Substitutions in a minibinder against a Streptomyces ricin B lectin domain

The target is a ricin B lectin domain-containing protein from Streptomyces.

Target sequence: MVTLAAVTQQVAIAGDATAASSYVLRGWKNVATGYCLDSNAAGDVYTRPCSSGVNNFQRWKVSLTGAVEDYRFFELQNYATGLCLESNAWNAVYTHACTRGNNQTWVSRKLDHGYIFTNNATSKVLDSNADQKVYTHGYNAGNFQQWISLNY

Starting minibinder: SEEEIYALAMSLYRLLHEESSKTVSFSGLTEEEILDGSSSDNNPLYRKNRKPFKKIFKAFDKYLKDKAKKQ

Computed backbone of the complex, before any changes:
Amino acid sequence: MVTLAAVTQQVAIAGDATAASSYVLRGWKNVATGYCLDSNAAGDVYTRPCSSGVNNFQRWKVSLTGAVEDYRFFELQNYATGLCLESNAWNAVYTHACTRGNNQTWVSRKLDHGYIFTNNATSKVLDSNADQKVYTHGYNAGNFQQWISLNY
Amino acid sequence: SEEEIYALAMSLYRLLHEESSKTVSFSGLTEEEILDGSSSDNNPLYRKNRKPFKKIFKAFDKYLKDKAKKQ
Repeated sequence: MVTLAAVTQQVAIAGDATAASSYVLRGWKNVATGYCLDSNAAGDVYTRPCSSGVNNFQRWKVSLTGAVEDYRFFELQNYATGLCLESNAWNAVYTHACTRGNNQTWVSRKLDHGYIFTNNATSKVLDSNADQKVYTHGYNAGNFQQWISLNY
Repeated sequence: SEEEIYALAMSLYRLLHEESSKTVSFSGLTEEEILDGSSSDNNPLYRKNRKPFKKIFKAFDKYLKDKAKKQ
């Protein structure tokens, strides 16, 4: 007598025909260091040498969450992990699950050398250093706070 | 003062963002228009107060650029 195995219930992966949202995929190279904004599955954020090939951990999905004239409010989602760039009152920068909150909203301005990104909750600017660390800091106009858009 | 302009601009960012996220249209935009565009504004709060808000943002923009010149 052959016992039929219980039918394994497969969760159908719905083919989500996700409506195309308006976004771009960009790397972000620090003007001062030449390193690219990078992250991992643990949510750590840092810079690393810009990849010469495709590296989805250095690609950021830039989505508009608002716009007023030429001021842009961005969500920056890591393409590899699906986690969104966030900061807090202690100037830490990391990625977390996307919320559309002010802590995950970055106001961009283009200056002479690159973009600055101001955190909409803390008023601090995305910053970095020669030791490949990423954090926020009060605006100082320096090249460590400016980022070049790379079309990966 | 510079501190006052900075604080006003930051308060406006938060206020406008709360309103703006449901009024932005991305249809038909190029990648450069998403990053640097100037014509997709549909924020009712900004439209109602365009002149005074734009004045604050222009002063803030000048502050940002002037500080860059000193570096």

All structures and binding effects described here are computed predictions, not experimental measurements.

The first candidate, S20L/D41W, is predicted to diminish binding relative to the starting design. Binder L20, in helix 1, settles against target G66. In a binder loop, W41 removes a negative charge near target E69 and lies against target L64 and A67. However, binder H17 loses its hydrogen bond and packing with target T65, which may outweigh these gains.

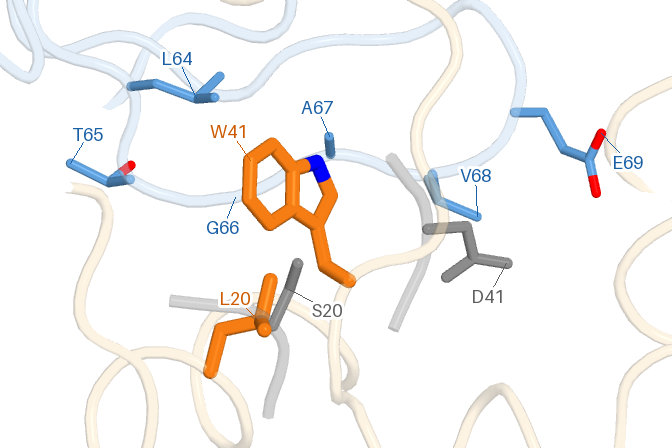
S20L/D41W near target L64, G66, A67 and E69, with old side chains gray, new ones orange and target residues blue. Here and below, any dashes link polar atoms that lie close in one sampled model; some don't hold up in repeat predictions, and the text doesn't count them.

H17R/F26E/K67H is expected to be a much weaker binder. No reliable bound structure emerges, so only the old contacts can guide us. Binder H17 sits against target T65, F73 and T105, binder F26 covers target L64, and binder K67 lies along target Y139 to A141. Separate patches are disturbed together, and the blame cannot be divided.

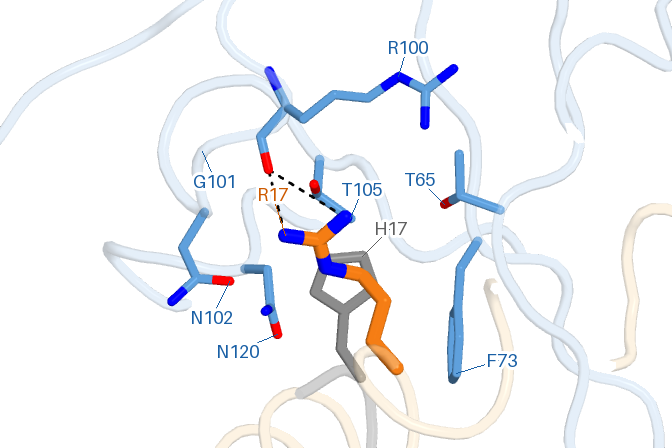
H17R with target T65, F73, N102 and T105.

With F57Y/A68L/Q71R, binding is predicted to diminish. Binder Y57 keeps target Y71 and reaches target V68 and E69, while binder L68 meets target L111 and A141. At the binder's C-terminus, R71 lacks the glutamine's hydrogen bond to the backbone of target N140. That is a possible cost, but the contacts offer no clear explanation.

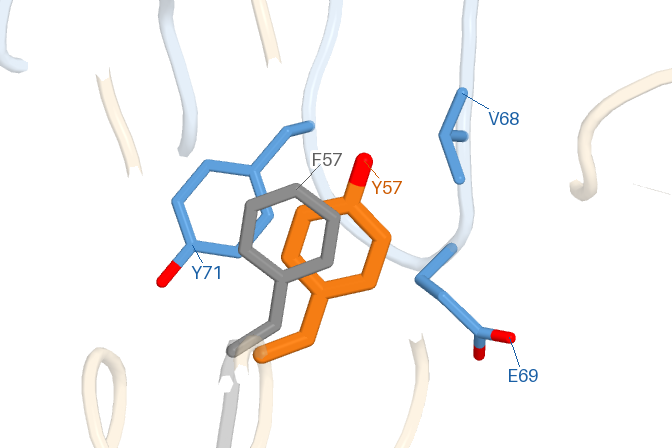
F57Y beside target V68, E69 and Y71.

E33W/S38F/D61W is predicted to diminish binding sharply, and the complex cannot be modelled with confidence. Binder E33 and S38 originally just graze the target's E69 to R72 stretch, where there may be too little room for both new rings. Tryptophan also cannot replace the salt bridge from binder D61 to target R109.

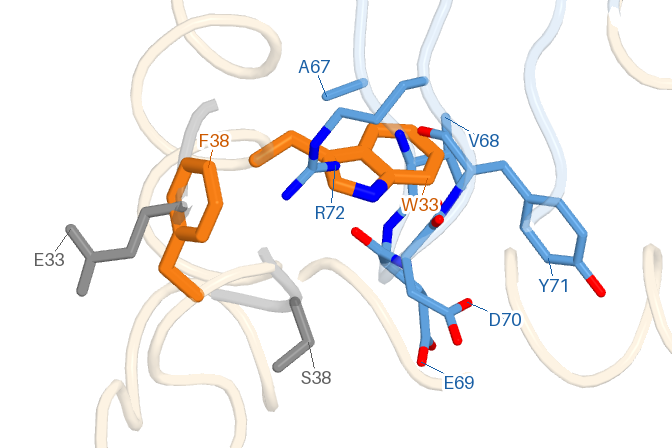
S38F and E33W, overlaid on the earlier design's pose, near target E69, D70 and R72.

Y13W/F26L/E33F gives what is expected to be a weaker binder. In binder helix 1, W13 touches target Y71, F73 and V107 just as tyrosine does, so the larger ring finds no new partner. Binder L26 stays on target L64 but loses its backbone hydrogen bond to target S22. Binder F33 engages target R72 only through its backbone, and binder H17 no longer packs against target T65.

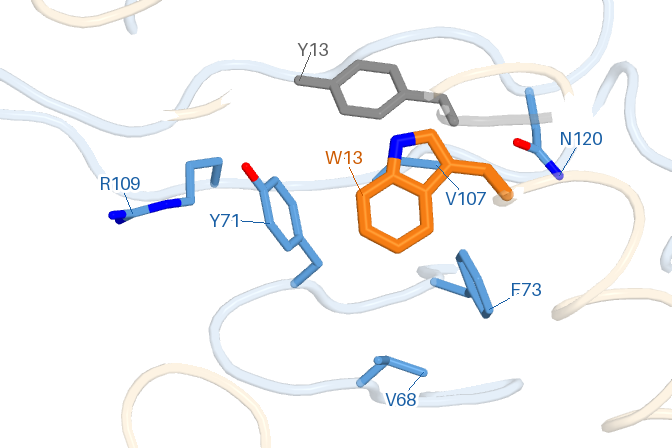
Y13W among target Y71, F73 and V107.

For Y6L/L35D/F57Y, the prediction is a far weaker binder, with no dependable bound arrangement. Binder L35, in helix 2, normally rests on target V24, R26, W28 and F74. Despite the arginine, this patch is largely nonpolar, and stripping water from an aspartate to put it there is probably costly. The other substitutions may contribute, since leucine cannot make binder Y6's hydrogen bond to the backbone of target S123.

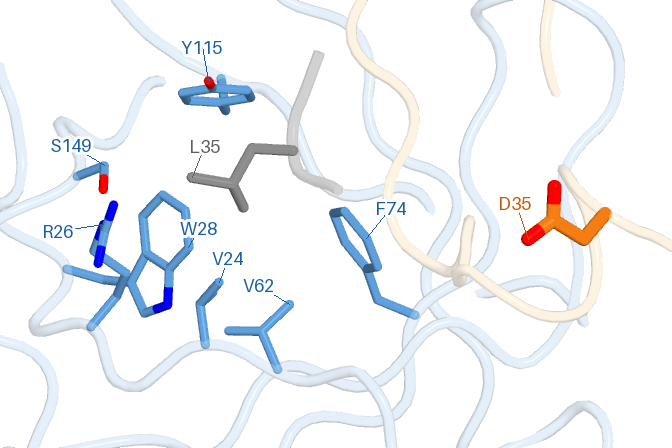
L35D, placed on the earlier design's pose, with target V24, R26, W28 and F74.

F26E/E31S is predicted to diminish binding. Binder F26 rests on target L64, whereas glutamate finds no lasting partner. Shortening binder E31 to serine gives up both packing on target V24 and a salt bridge with target R26. Either loss could account for the result, and the starting sequence remains the working design.

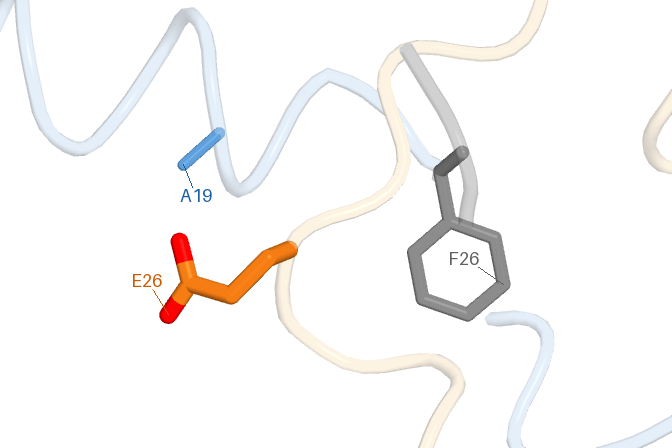
F26E near target A19, with the old binder overlaid on the new pose.

Y13F/D36S is predicted to boost binding greatly and becomes the working design. Binder F13 retains target Y71, F73 and V107 and adds target V68, suggesting that this hydrophobic patch suits a ring without a hydroxyl. In the loop after binder helix 2, S36 trades the aspartate's hydrogen bond to target Y115 for packing against target K110 and Y115. Binder M10 also gains contact with target N120. Neither substitution is tested alone, so the gain belongs to the pair.

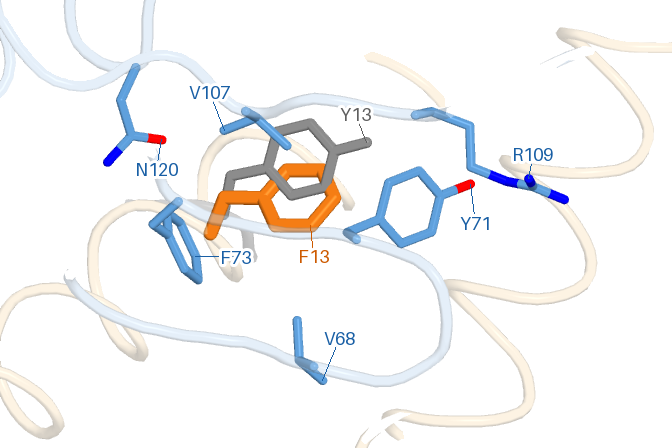
Y13F among target V68, Y71, F73 and V107.

Y6E/S36G leaves predicted binding essentially unchanged and is not kept. Binder E6 gives up the tyrosine's hydrogen bond to the backbone of target S123 and most of its contact with target Y139. Binder G36 loses target K110 and Y115. These contacts may be dispensable, or new packing between binder L29 and target L64 may compensate.

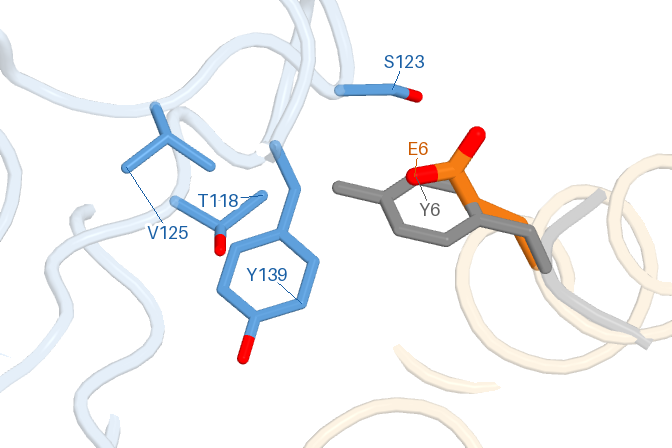
Y6E beside target S123 and Y139.

L29Y/S38R/K67L is expected to be a stronger binder, and all three substitutions join the working design. Binder Y29 lies against target L64, which the leucine only brushed. Binder R38 forms a salt bridge with target E69 and a backbone hydrogen bond to target D70, a plausible match for this acidic loop. Binder L67 covers target Y139, N140 and A141 as lysine did, so that contact seems to need no charge. Binder H17 also gains a hydrogen bond to target N102.

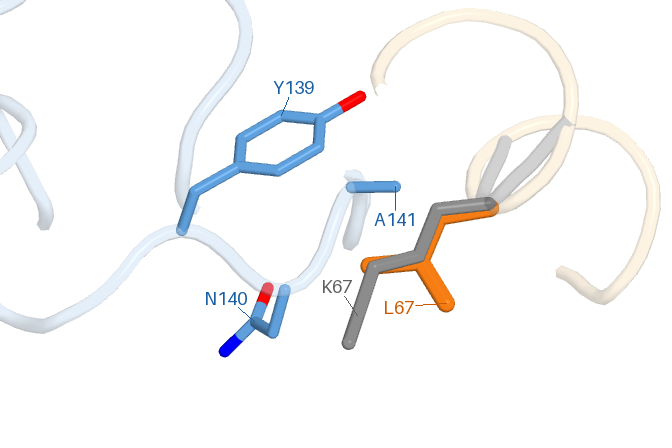
K67L alongside target Y139, N140 and A141.

Y6E/S20D/S21K is predicted to diminish binding substantially. Binder D20 touches target G66 but loses the serine's hydrogen bond to the backbone of target T65. Binder K21 reaches target R100, while binder E6 again sheds the tyrosine's contacts. Since Y6E was tolerated in an earlier combination, suspicion leans toward the substitutions at binder positions 20 and 21, though neither is isolated.

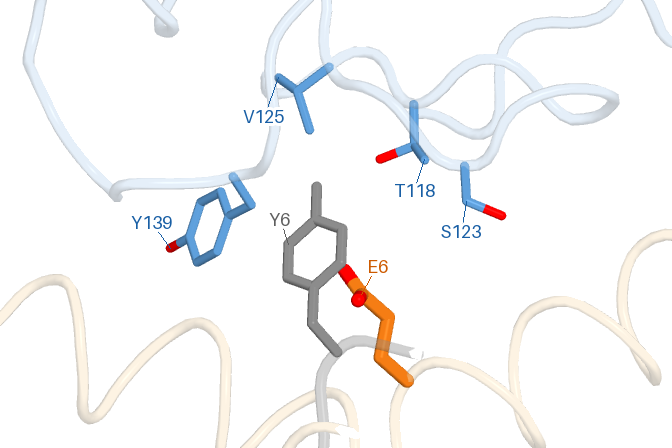
Y6E with target T118, S123, V125 and Y139.

S27E/N42V/R50Y is expected to bind about as well as the working design, which stays as it is. Binder E27 leaves target T18, binder position 42 has no persistent partner before or after, and binder Y50 merely grazes target E69. These positions appear peripheral.

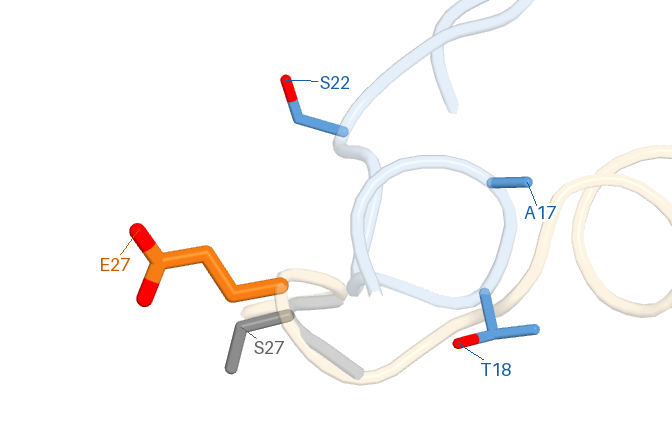
S27E near target A17, T18 and S22.

Binding is predicted to diminish with F13L/F60Y. Binder L13 holds target Y71 and F73 but loses target V68 and V107, while either ring at binder position 60 meets target Y71. Along binder helix 1, M10, H17 and S20 all lose contacts too. A likely reading is that leucine, though hydrophobic, seats this helix less well than the broader phenyl ring.

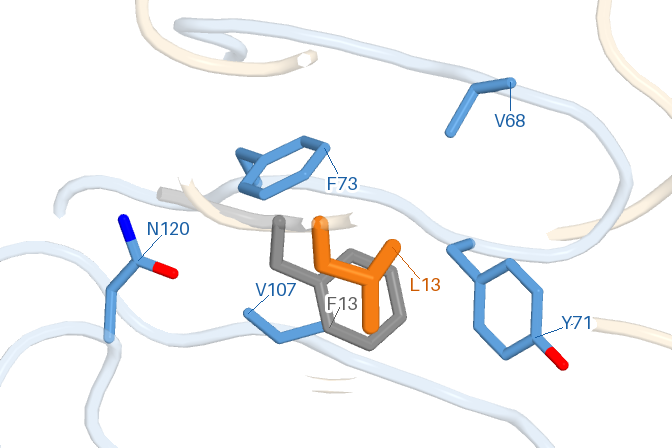
F13L among target V68, Y71, F73 and V107.

S20D/Y29A is expected to be a weaker binder. Binder D20 exchanges the hydrogen bond to the backbone of target T65 for one to that of target A67, and binder A29 no longer covers target L64. Serine can donate a hydrogen bond whereas a charged aspartate side chain only accepts, which may force a different fit against this stretch of target backbone.

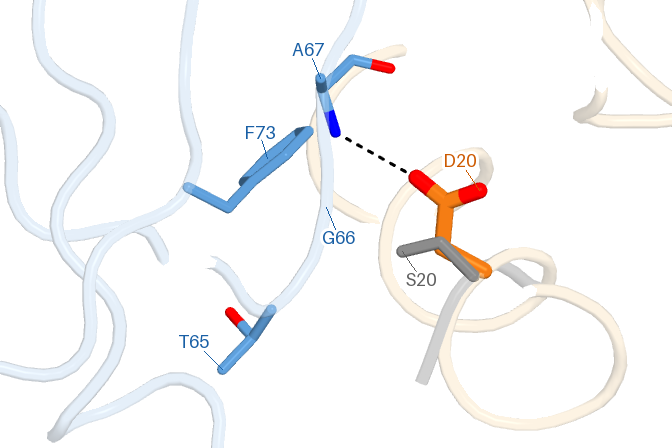
S20D beside target T65, G66 and A67.

F13L/S36G/R50Y is predicted to diminish binding by a wide margin. Here binder L13 keeps target V68 but loses target V107. Binder G36 gives up packing on target K110 and Y115, along with a backbone hydrogen bond to target R72. Binder Y50 picks up target V68, apparently too little to offset loosening both helix 1 and the loop.

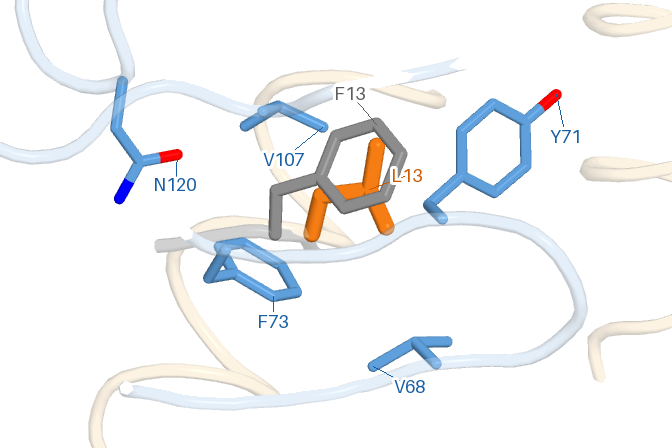
F13L with target V68, Y71, F73, V107 and N120.

A weaker binder is expected from F13L/H17A/R38T. Binder L13 retains only target Y71 and F73. Binder A17 still touches target F73 but cannot make the histidine's hydrogen bonds to target T65 and N102, and binder T38 loses the salt bridge to target E69. New hydrogen bonds from binder S39 and S40 may cushion these losses.

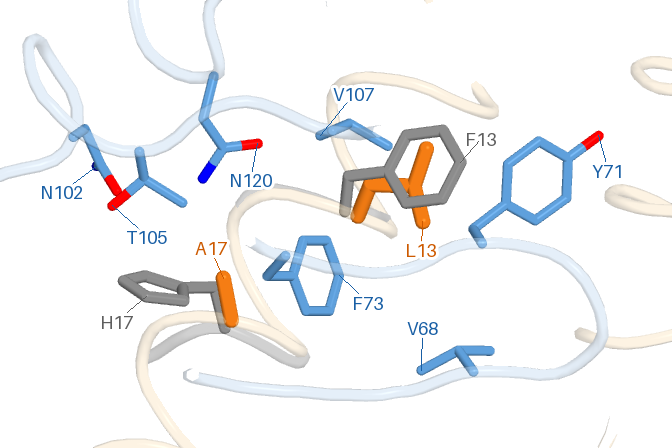
F13L and H17A near target Y71, F73, N102, T105 and V107.

S27E/Y29A makes no appreciable difference to predicted binding and is not carried forward. Binder position 27 shifts from target T18 to A19, and binder A29 loses target L64, while new backbone hydrogen bonds appear elsewhere. Y29A is tolerated here, which suggests that S20D is the more costly part of S20D/Y29A.

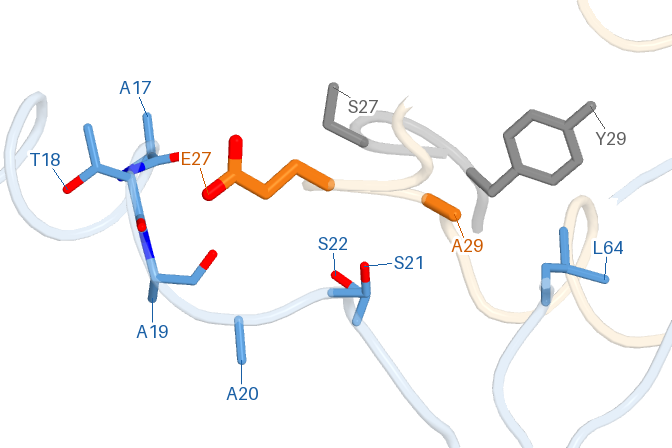
S27E/Y29A near target T18, A19, S22 and L64.

With R38S/S39M, predicted binding stays about level, so the working design is retained. Binder S38 loses the salt bridge to target E69. Binder M39 trades the serine's hydrogen bonds with the backbone of target V68 and E69 for packing against target L64, A67 and R72. Either that packing compensates, or the polar contacts contribute less than their appearance suggests.

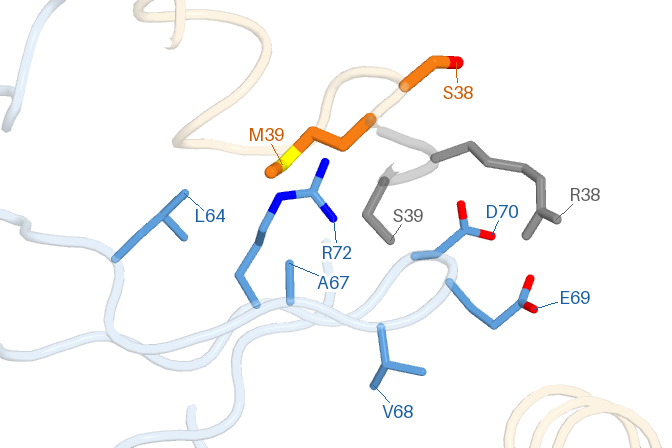
R38S/S39M with target L64, A67, E69 and R72.

F13L/I34A/F60Y is expected to be a much weaker binder. It differs from F13L/F60Y only by I34A, so the additional drop can be assigned to that substitution in this background. Binder I34, in helix 2, nestles against target S22, Y23, V24 and L64, whereas alanine hardly reaches the surface, and neighbouring binder L35 loses target W28. The branched side chain probably anchors this helix.

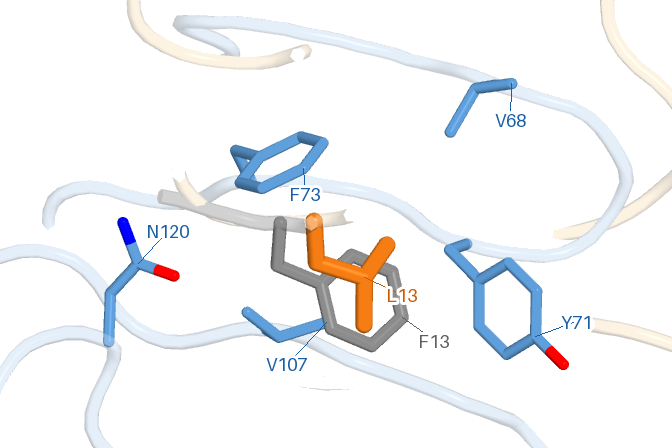
F13L beside target Y71, F73 and V107.

The best design overall carries Y13F/L29Y/D36S/S38R/K67L and is expected to be a far stronger binder than the starting design.

Final sequence: SEEEIYALAMSLFRLLHEESSKTVSFSGYTEEEILSGRSSDNNPLYRKNRKPFKKIFKAFDKYLKDLAKKQ

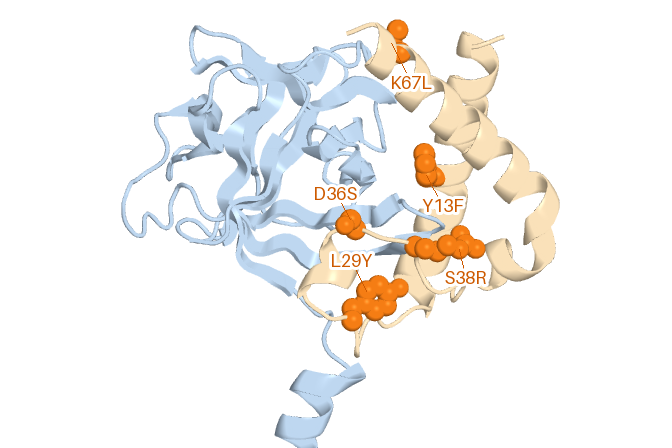
The whole final complex, with the target pale blue, the binder pale orange and side chains that differ from the start as orange spheres.

The predictions favor a binder with well-fitted hydrophobic side chains on the target's strands. In binder helix 1, that means phenylalanine at position 13, against target V68, Y71, F73 and V107. Every candidate with leucine or tryptophan there is predicted to be weaker, although each carries other substitutions. In binder helix 2, it means bulky aliphatic residues at positions 34 and 35, over target V24, W28 and L64, with the clearest evidence for binder I34. The favored designs also keep binder F26 on target L64.

Around these anchors, the predictions favor binder H17 and S20 hydrogen bonding to target T65, and binder E31 paired with target R26. The best design also places a small serine at binder position 36, arginine at 38 by the target's acidic loop, and leucine at 67 on target Y139, though their separate contributions are unresolved. Binder positions 6, 27, 29, 38 and 39 can tolerate change in some combinations. The predictions argue against shrinking the anchors, putting acidic residues at binder positions 20, 26 or 35, or adding large side chains simply to gain contact.